Student: How does a binder grip a site that mixes exposed aromatic and aliphatic side chains with acids and bases? Burying the greasy groups must not strand the charged ones.

Tutor: That is the problem posed by this phage integrase from Enterobacterales, possibly a single domain of it. All the structures and binding effects here come from computation, not measurement.

Student: The target sequence is: MKLSHADMRWNELMDEYFFCRSVRVATEWSYLKVLNGFRKFVGETLLPEDIRQQHVREWKREVLKKQNRSTHTWNNKVRHMRAIFNFACSSTLLNLSENPFDGMSDRKRNVRKH

The starting design, a helical minibinder of 88 residues, is: DRKRRRRRRRYADKLIDIYLDFRRTNDEDNFFAQLEEVFEEAFREELRESRDSRRRRRLSSRDIERLIRRLRNDLLWEILDLMDEEDQ

Tutor: Each candidate carries mutations in the binder and is compared with the template, our best design so far.

Student: Take glutamate 65 to aspartate with aspartate 74 to glutamate. The originals only graze the target's Phe19 and Asn11, respectively. Does the binder stick better?

Tutor: No, predicted binding is far worse. Neither new residue makes a steady contact, and the binder's Arg69 loses the target's Phe18 and Glu28 while gaining Ser22. The mutated positions' own contacts hardly explain so large a drop.

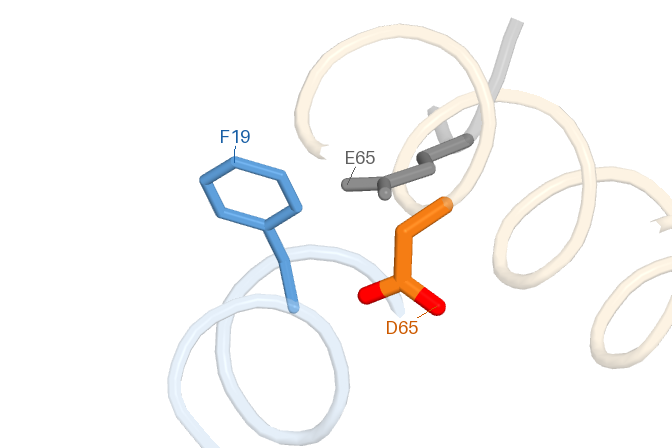
Glutamate 65 to aspartate beside the target's Phe19, with the old side chain gray, the new one orange and target residues blue. These views use one predicted model apiece and draw its polar contacts as dashes; a bond that most other predictions lack is treated as absent in the text.

Student: What about arginine 62 to tyrosine with asparagine 73 to arginine? Arg62 skims the target's Phe19, and Asn73 lightly touches its Asn11, Met14, Asp15, Glu28 and Leu32.

Tutor: The predicted interaction is enhanced, and this becomes the template. Tyr62 packs on Phe19, while Arg73 hydrogen-bonds to Asn11 and forms a salt bridge with Asp15. Either could help, and this pair alone cannot separate them.

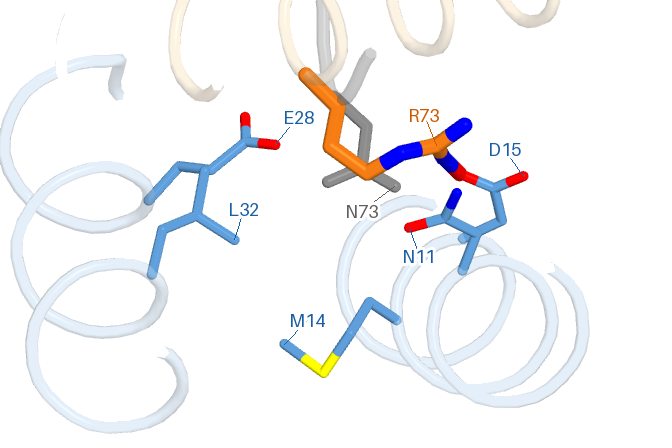
Asparagine 73 to arginine among the target's Asn11, Met14, Asp15, Glu28 and Leu32.

Student: Consider isoleucine 16 to valine with arginine 72 to lysine. Ile16 has no steady target contact. Arg72 hydrogen-bonds to the target's Val23 backbone, lies against Val25 and pairs with Glu28. Better or worse than the template?

Tutor: Far worse, by prediction. Lys72 keeps the Glu28 salt bridge but loses Val23 and Val25. Arginine's broad guanidinium may serve acid and backbone together in a way lysine cannot, though Val16, still away from the target, could affect the binder's fold.

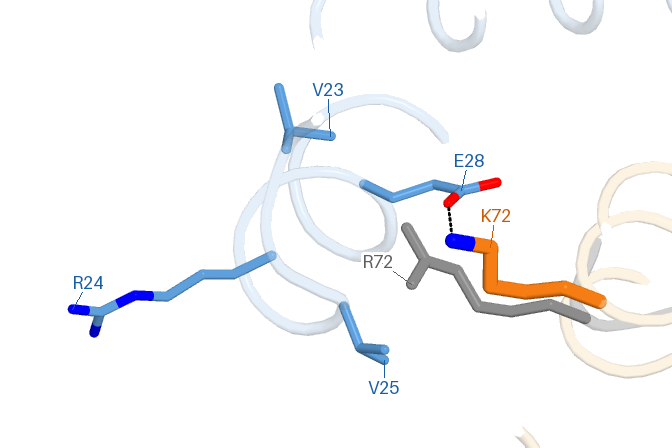
Arginine 72 to lysine near the target's Val23, Arg24, Val25 and Glu28.

Student: Tyr62 rests on the target's Phe19. Does tyrosine 62 to arginine improve binding?

Tutor: No, predicted binding stays roughly where it was, and we keep Tyr62. Arginine also packs on Phe19, so the earlier gain probably comes from Arg73.

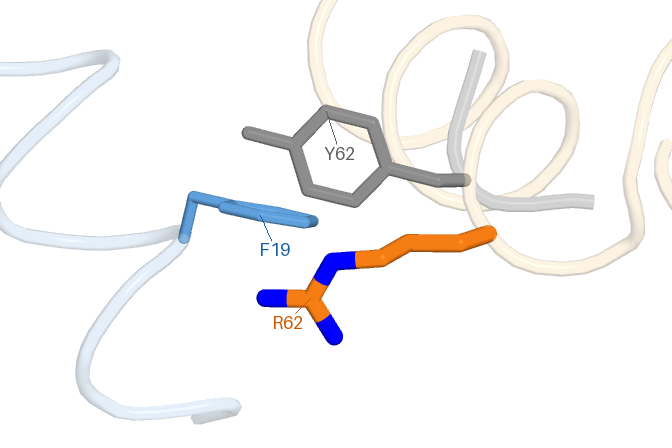
Tyrosine 62 to arginine beside the target's Phe19.

Student: How does arginine 72 to valine alter the interaction, given that arginine's contacts with the target's Val23, Val25 and Glu28?

Tutor: It is greatly diminished in the prediction, with no reliable bound arrangement. Valine is short and offers neither charge nor a side-chain hydrogen bond, which supports the idea that this spot needs arginine's reach and polar tip.

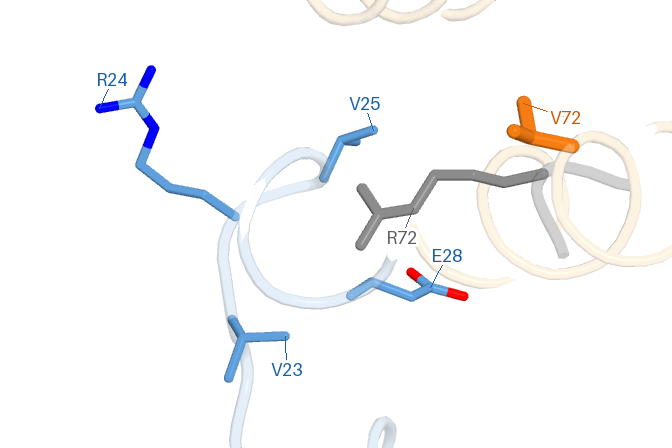
Arginine 72 to valine near the target's Val23, Val25 and Glu28.

Student: The binder's Phe32 sits against the target's Ala26 and Trp29. Would phenylalanine 32 to glutamate bind better or worse?

Tutor: Much worse, as modelled, and the binder finds no convincing placement. Putting a carboxylate against that nonpolar patch probably sacrifices packing and adds the cost of stripping water from a charge.

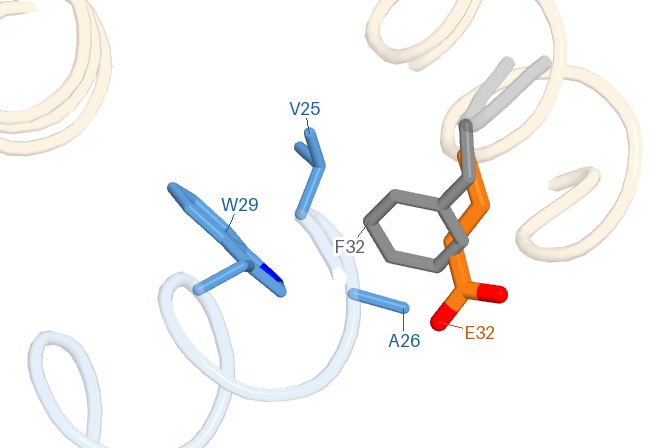
Phenylalanine 32 to glutamate near the target's Val25, Ala26 and Trp29.

Student: Does arginine 69 to lysine with leucine 80 to aspartate help? Arg69 touches the target's Ser22, and Leu80 its Trp29, Leu32 and Lys33.

Tutor: No, predicted binding falls sharply, leaving no trustworthy pose to inspect. An acid in that greasy cluster is a plausible cause, but Lys69 may contribute.

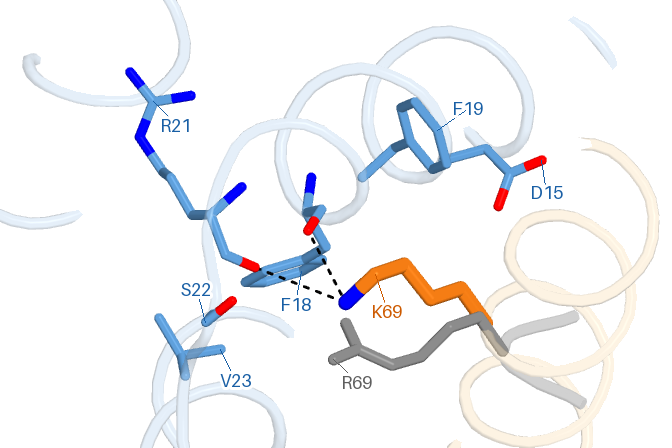
Arginine 69 to lysine near the target's Phe18, Phe19, Arg21 and Ser22.

Student: Arg73 engages the target's Asn11 and Asp15. What does arginine 73 to valine do?

Tutor: The computed interaction is greatly diminished. Val73 packs only on the target's Met14. It seems too short and nonpolar to replace the lost hydrogen bond and salt bridge.

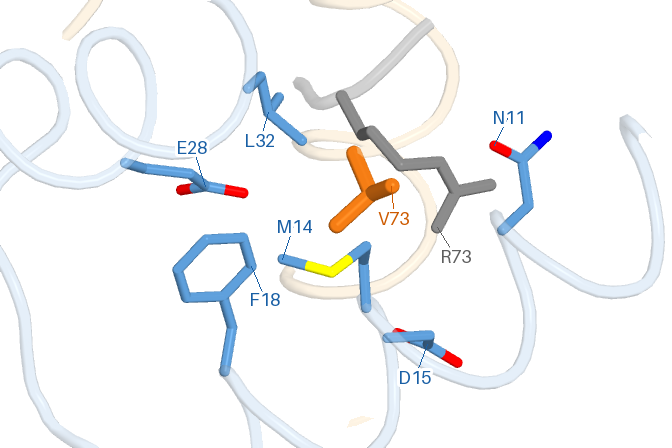
Arginine 73 to valine among the target's Asn11, Met14, Asp15 and Leu32.

Student: Leu80 lies against the target's Trp29, Leu32 and Lys33. Is leucine 80 to isoleucine better or worse?

Tutor: Better, by prediction, so Ile80 joins the template. It keeps all three partners and adds Asn36, while the binder's Arg69 gains a hydrogen bond to the target's Phe18 backbone. Moving the branch point probably improves the fit while staying hydrophobic.

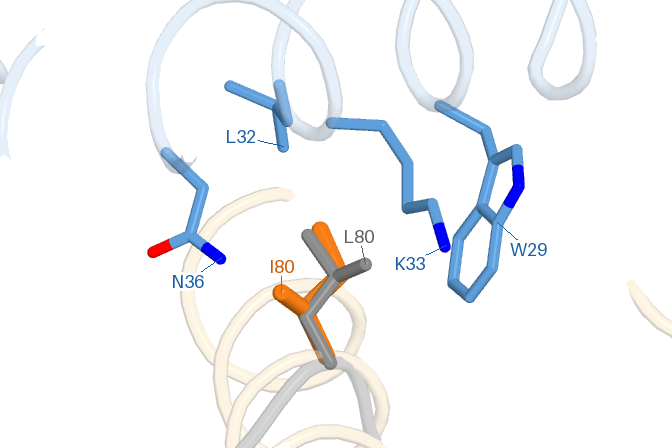
Leucine 80 to isoleucine among the target's Trp29, Leu32, Lys33 and Asn36.

Student: Arg66 pairs with the target's Glu16 and leans on Phe19, and Ile79 touches its Trp29. Does arginine 66 to alanine with isoleucine 79 to histidine strengthen binding?

Tutor: No, it is predicted to be far weaker, with no dependable complex. One mutation removes a charge and the other puts a polar ring beside Trp29, so either could be responsible.

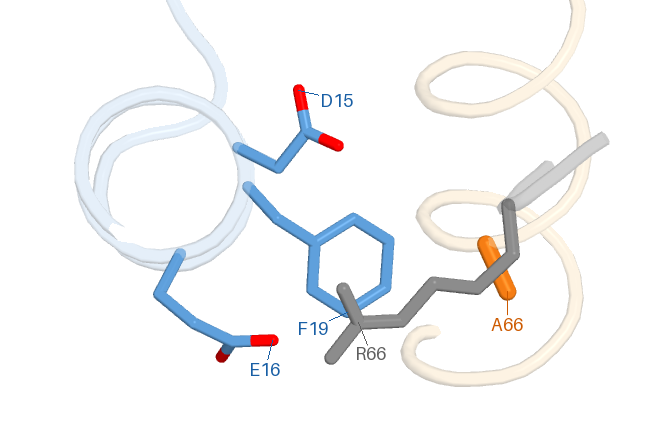
Arginine 66 to alanine, laid onto the template's pose, near the target's Asp15, Glu16 and Phe19.

Student: How about tryptophan 77 to methionine with isoleucine 79 to histidine? Trp77 covers the target's Leu32 and Asn36, and Ile79 meets Trp29.

Tutor: The modelled interaction is greatly diminished. Met77 keeps both partners, whereas His79 hardly reaches Trp29. That casts suspicion on histidine without isolating it.

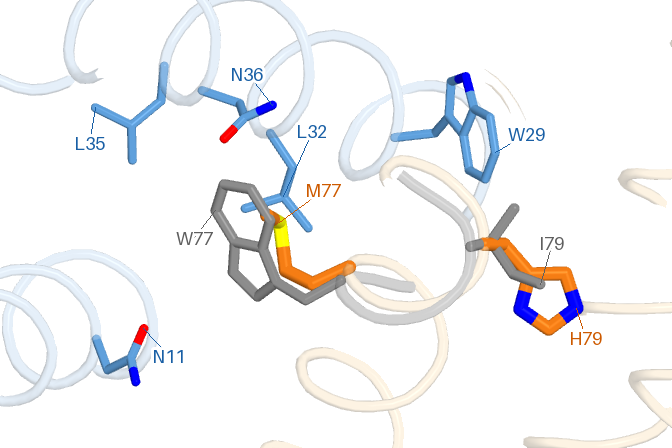
Tryptophan 77 to methionine and isoleucine 79 to histidine near the target's Trp29, Leu32 and Asn36.

Student: Consider aspartate 81 to tryptophan with aspartate 84 to tryptophan. Asp81 has no steady partner, while Asp84 hydrogen-bonds to the target's Asn36 and pairs with Lys40. Better or worse?

Tutor: Worse, in the prediction. Trp81 reaches the target's Met1 and Trp84 rests on Lys40, but both of Asp84's polar links disappear. The added bulk apparently fails to repay their loss.

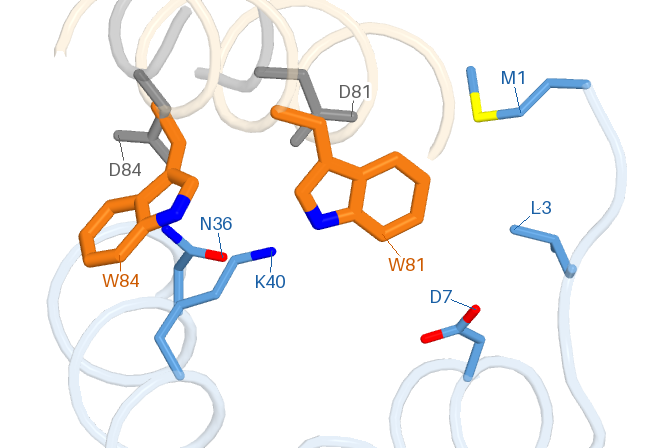
Aspartate 81 and aspartate 84 to tryptophan near the target's Met1, Asn36 and Lys40.

Student: Does arginine 66 to alanine alone improve things? That arginine contacts the target's Glu16 and Phe19.

Tutor: No, predicted binding is worse. Ala66 holds neither partner, suggesting that the long basic side chain is useful. The drop is milder than with His79 included, so histidine probably added to that loss.

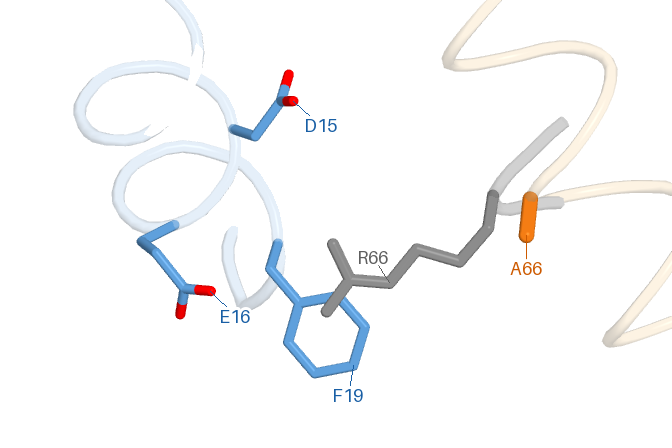
Arginine 66 to alanine near the target's Asp15, Glu16 and Phe19.

Student: And how does tryptophan 77 to methionine alone alter the interaction, where the ring meets the target's Leu32 and Asn36?

Tutor: It leaves the predicted interaction about the same, and Trp77 stays. Flexible methionine covers the same two residues, so a ring seems optional. This points to His79 as the main liability when the two are combined.

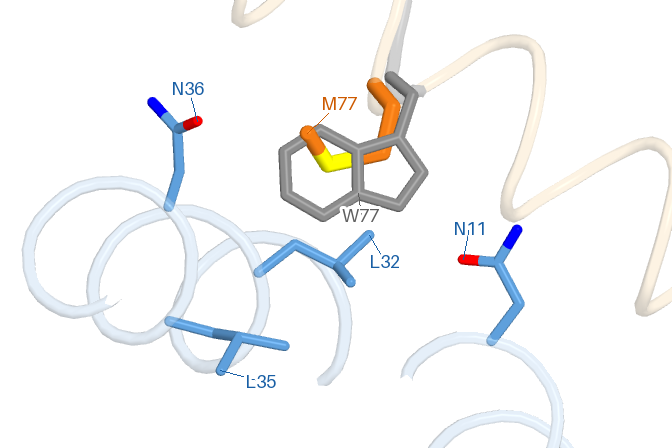
Tryptophan 77 to methionine near the target's Leu32, Leu35 and Asn36.

Student: Would phenylalanine 32 to serine with isoleucine 80 to leucine bind better or worse? Phe32 contacts the target's Ala26 and Trp29, and Ile80 its Trp29, Leu32, Lys33 and Asn36.

Tutor: Far worse, as computed. Ser32 only brushes Ala26 and leaves Trp29, and Leu80 gives up Asn36. Leucine is already known to rank below isoleucine here, and losing the aromatic ring probably compounds that.

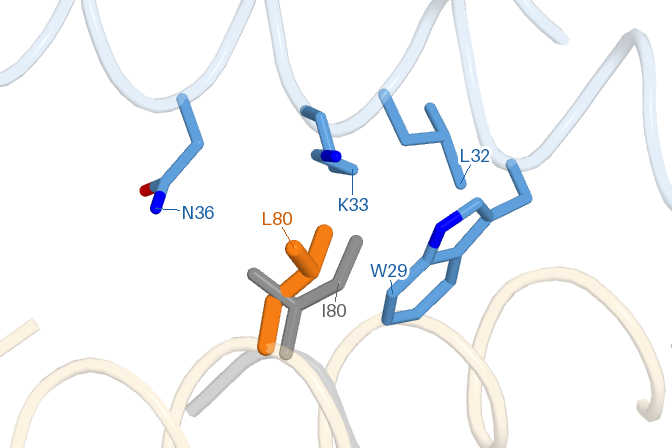
Isoleucine 80 to leucine among the target's Trp29, Leu32, Lys33 and Asn36.

Student: Arg73 packs on the target's Asn11 and forms a salt bridge with Asp15. Does arginine 73 to tyrosine make it stick better?

Tutor: No, predicted binding is about level, so Arg73 remains. Tyr73 hydrogen-bonds to Asn11 and packs on Met14, Phe18 and Leu32, apparently offsetting the lost salt bridge. Given the lower rankings of asparagine and valine, length with a polar tip seems to matter more than charge.

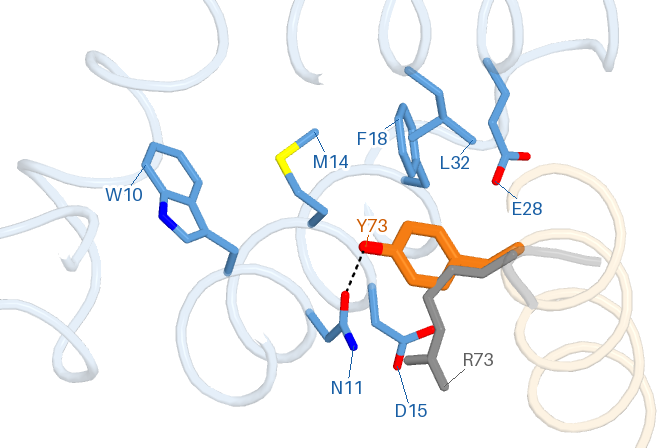
Arginine 73 to tyrosine among the target's Asn11, Met14, Asp15, Phe18 and Leu32.

Student: What follows from phenylalanine 32 to tyrosine with arginine 69 to lysine? Phe32 meets the target's Ala26 and Trp29, and Arg69 hydrogen-bonds to its Phe18 backbone.

Tutor: The predicted interaction is greatly diminished. Tyr32 keeps both partners, while Lys69 switches to the backbone of the target's Arg21. That shift or the added hydroxyl may be costly, but the contacts do not settle which.

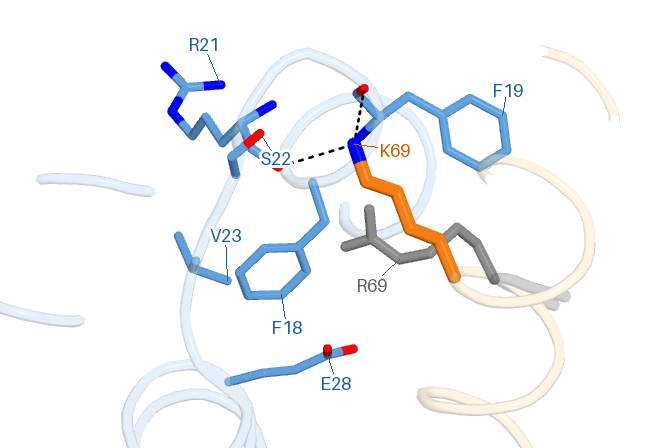
Arginine 69 to lysine near the target's Phe18, Phe19, Arg21 and Ser22.

Student: Glu36 packs on the target's Val25 and hydrogen-bonds to its backbone. Is glutamate 36 to lysine better or worse?

Tutor: Far worse, by prediction. Lys36 has no lasting target contact. A carboxylate can accept a hydrogen bond from a backbone NH and lysine cannot, and the nearby target Arg24 may also repel it.

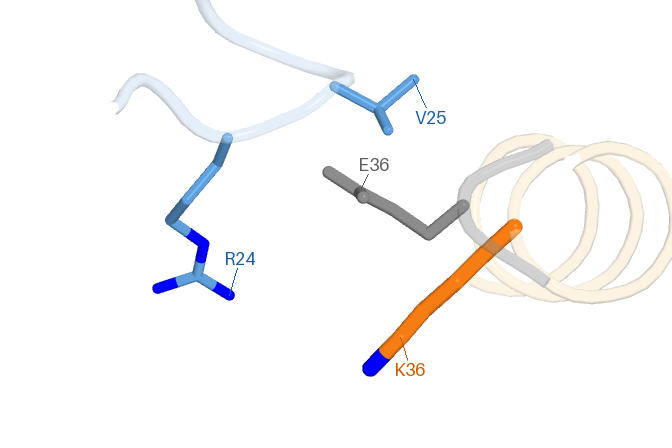
Glutamate 36 to lysine near the target's Arg24 and Val25.

Student: Does leucine 76 to isoleucine with tryptophan 77 to phenylalanine improve binding? Leu76 touches the target's Val25, Glu28, Trp29 and Leu32, and Trp77 its Leu32 and Asn36.

Tutor: No, predicted binding is far worse. Ile76 loses Val25 and Phe77 loses Asn36. Both stay hydrophobic, so shape probably matters, although their effects cannot be separated.

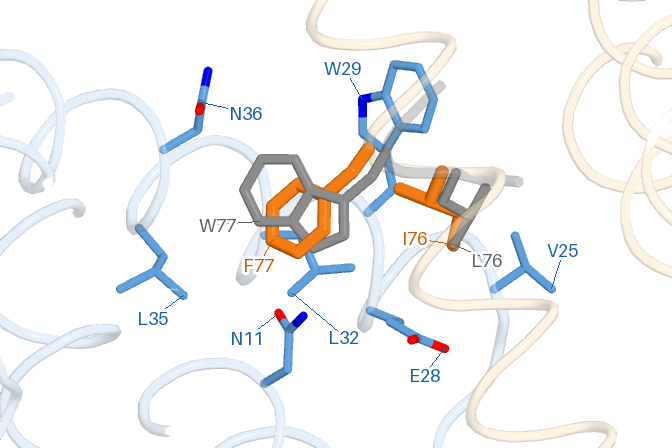
Leucine 76 to isoleucine and tryptophan 77 to phenylalanine near the target's Val25, Trp29, Leu32 and Asn36.

Student: Which design comes out best overall?

Tutor: The one carrying Tyr62, Arg73 and Ile80. It is predicted to bind far better than the start, with a confidently modelled interface. Its sequence is: DRKRRRRRRRYADKLIDIYLDFRRTNDEDNFFAQLEEVFEEAFREELRESRDSRRRRRLSSYDIERLIRRLRRDLLWEIIDLMDEEDQ

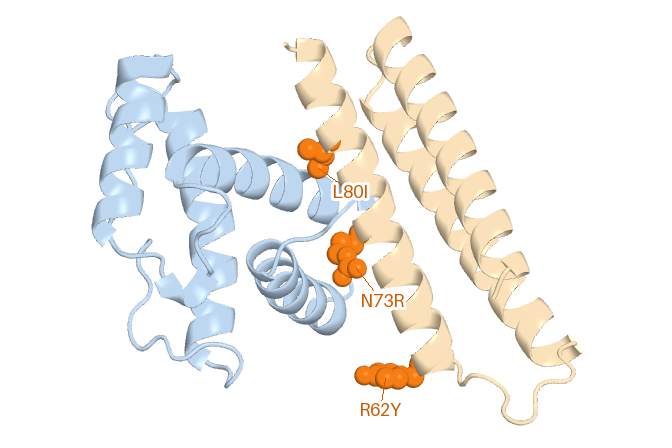
The final complex, with the target pale blue, the binder pale orange and side chains that differ from the start as orange spheres.

Student: So what does this target want from a binder?

Tutor: The predictions favor close nonpolar packing around the target's Trp29 and Leu32, supplied by the binder's Phe32, Leu76, Ile79 and Ile80. Binder position 77 accepts tryptophan or methionine, and 62 accepts tyrosine or arginine.

Around that core, they favor the binder's Arg72 for the target's Glu28 and loop backbone, Arg66 for Glu16, and arginine or tyrosine at 73 to reach Asn11. The binder's Glu36 suits the Val25 backbone, and its Asp84 appears to suit Asn36 and Lys40.

They disfavor charged or polar replacements in the core, short side chains at 66, 72 and 73, and charge reversal at 36. Even lysine for arginine deserves caution at 69 and 72, though both appear only in paired mutations.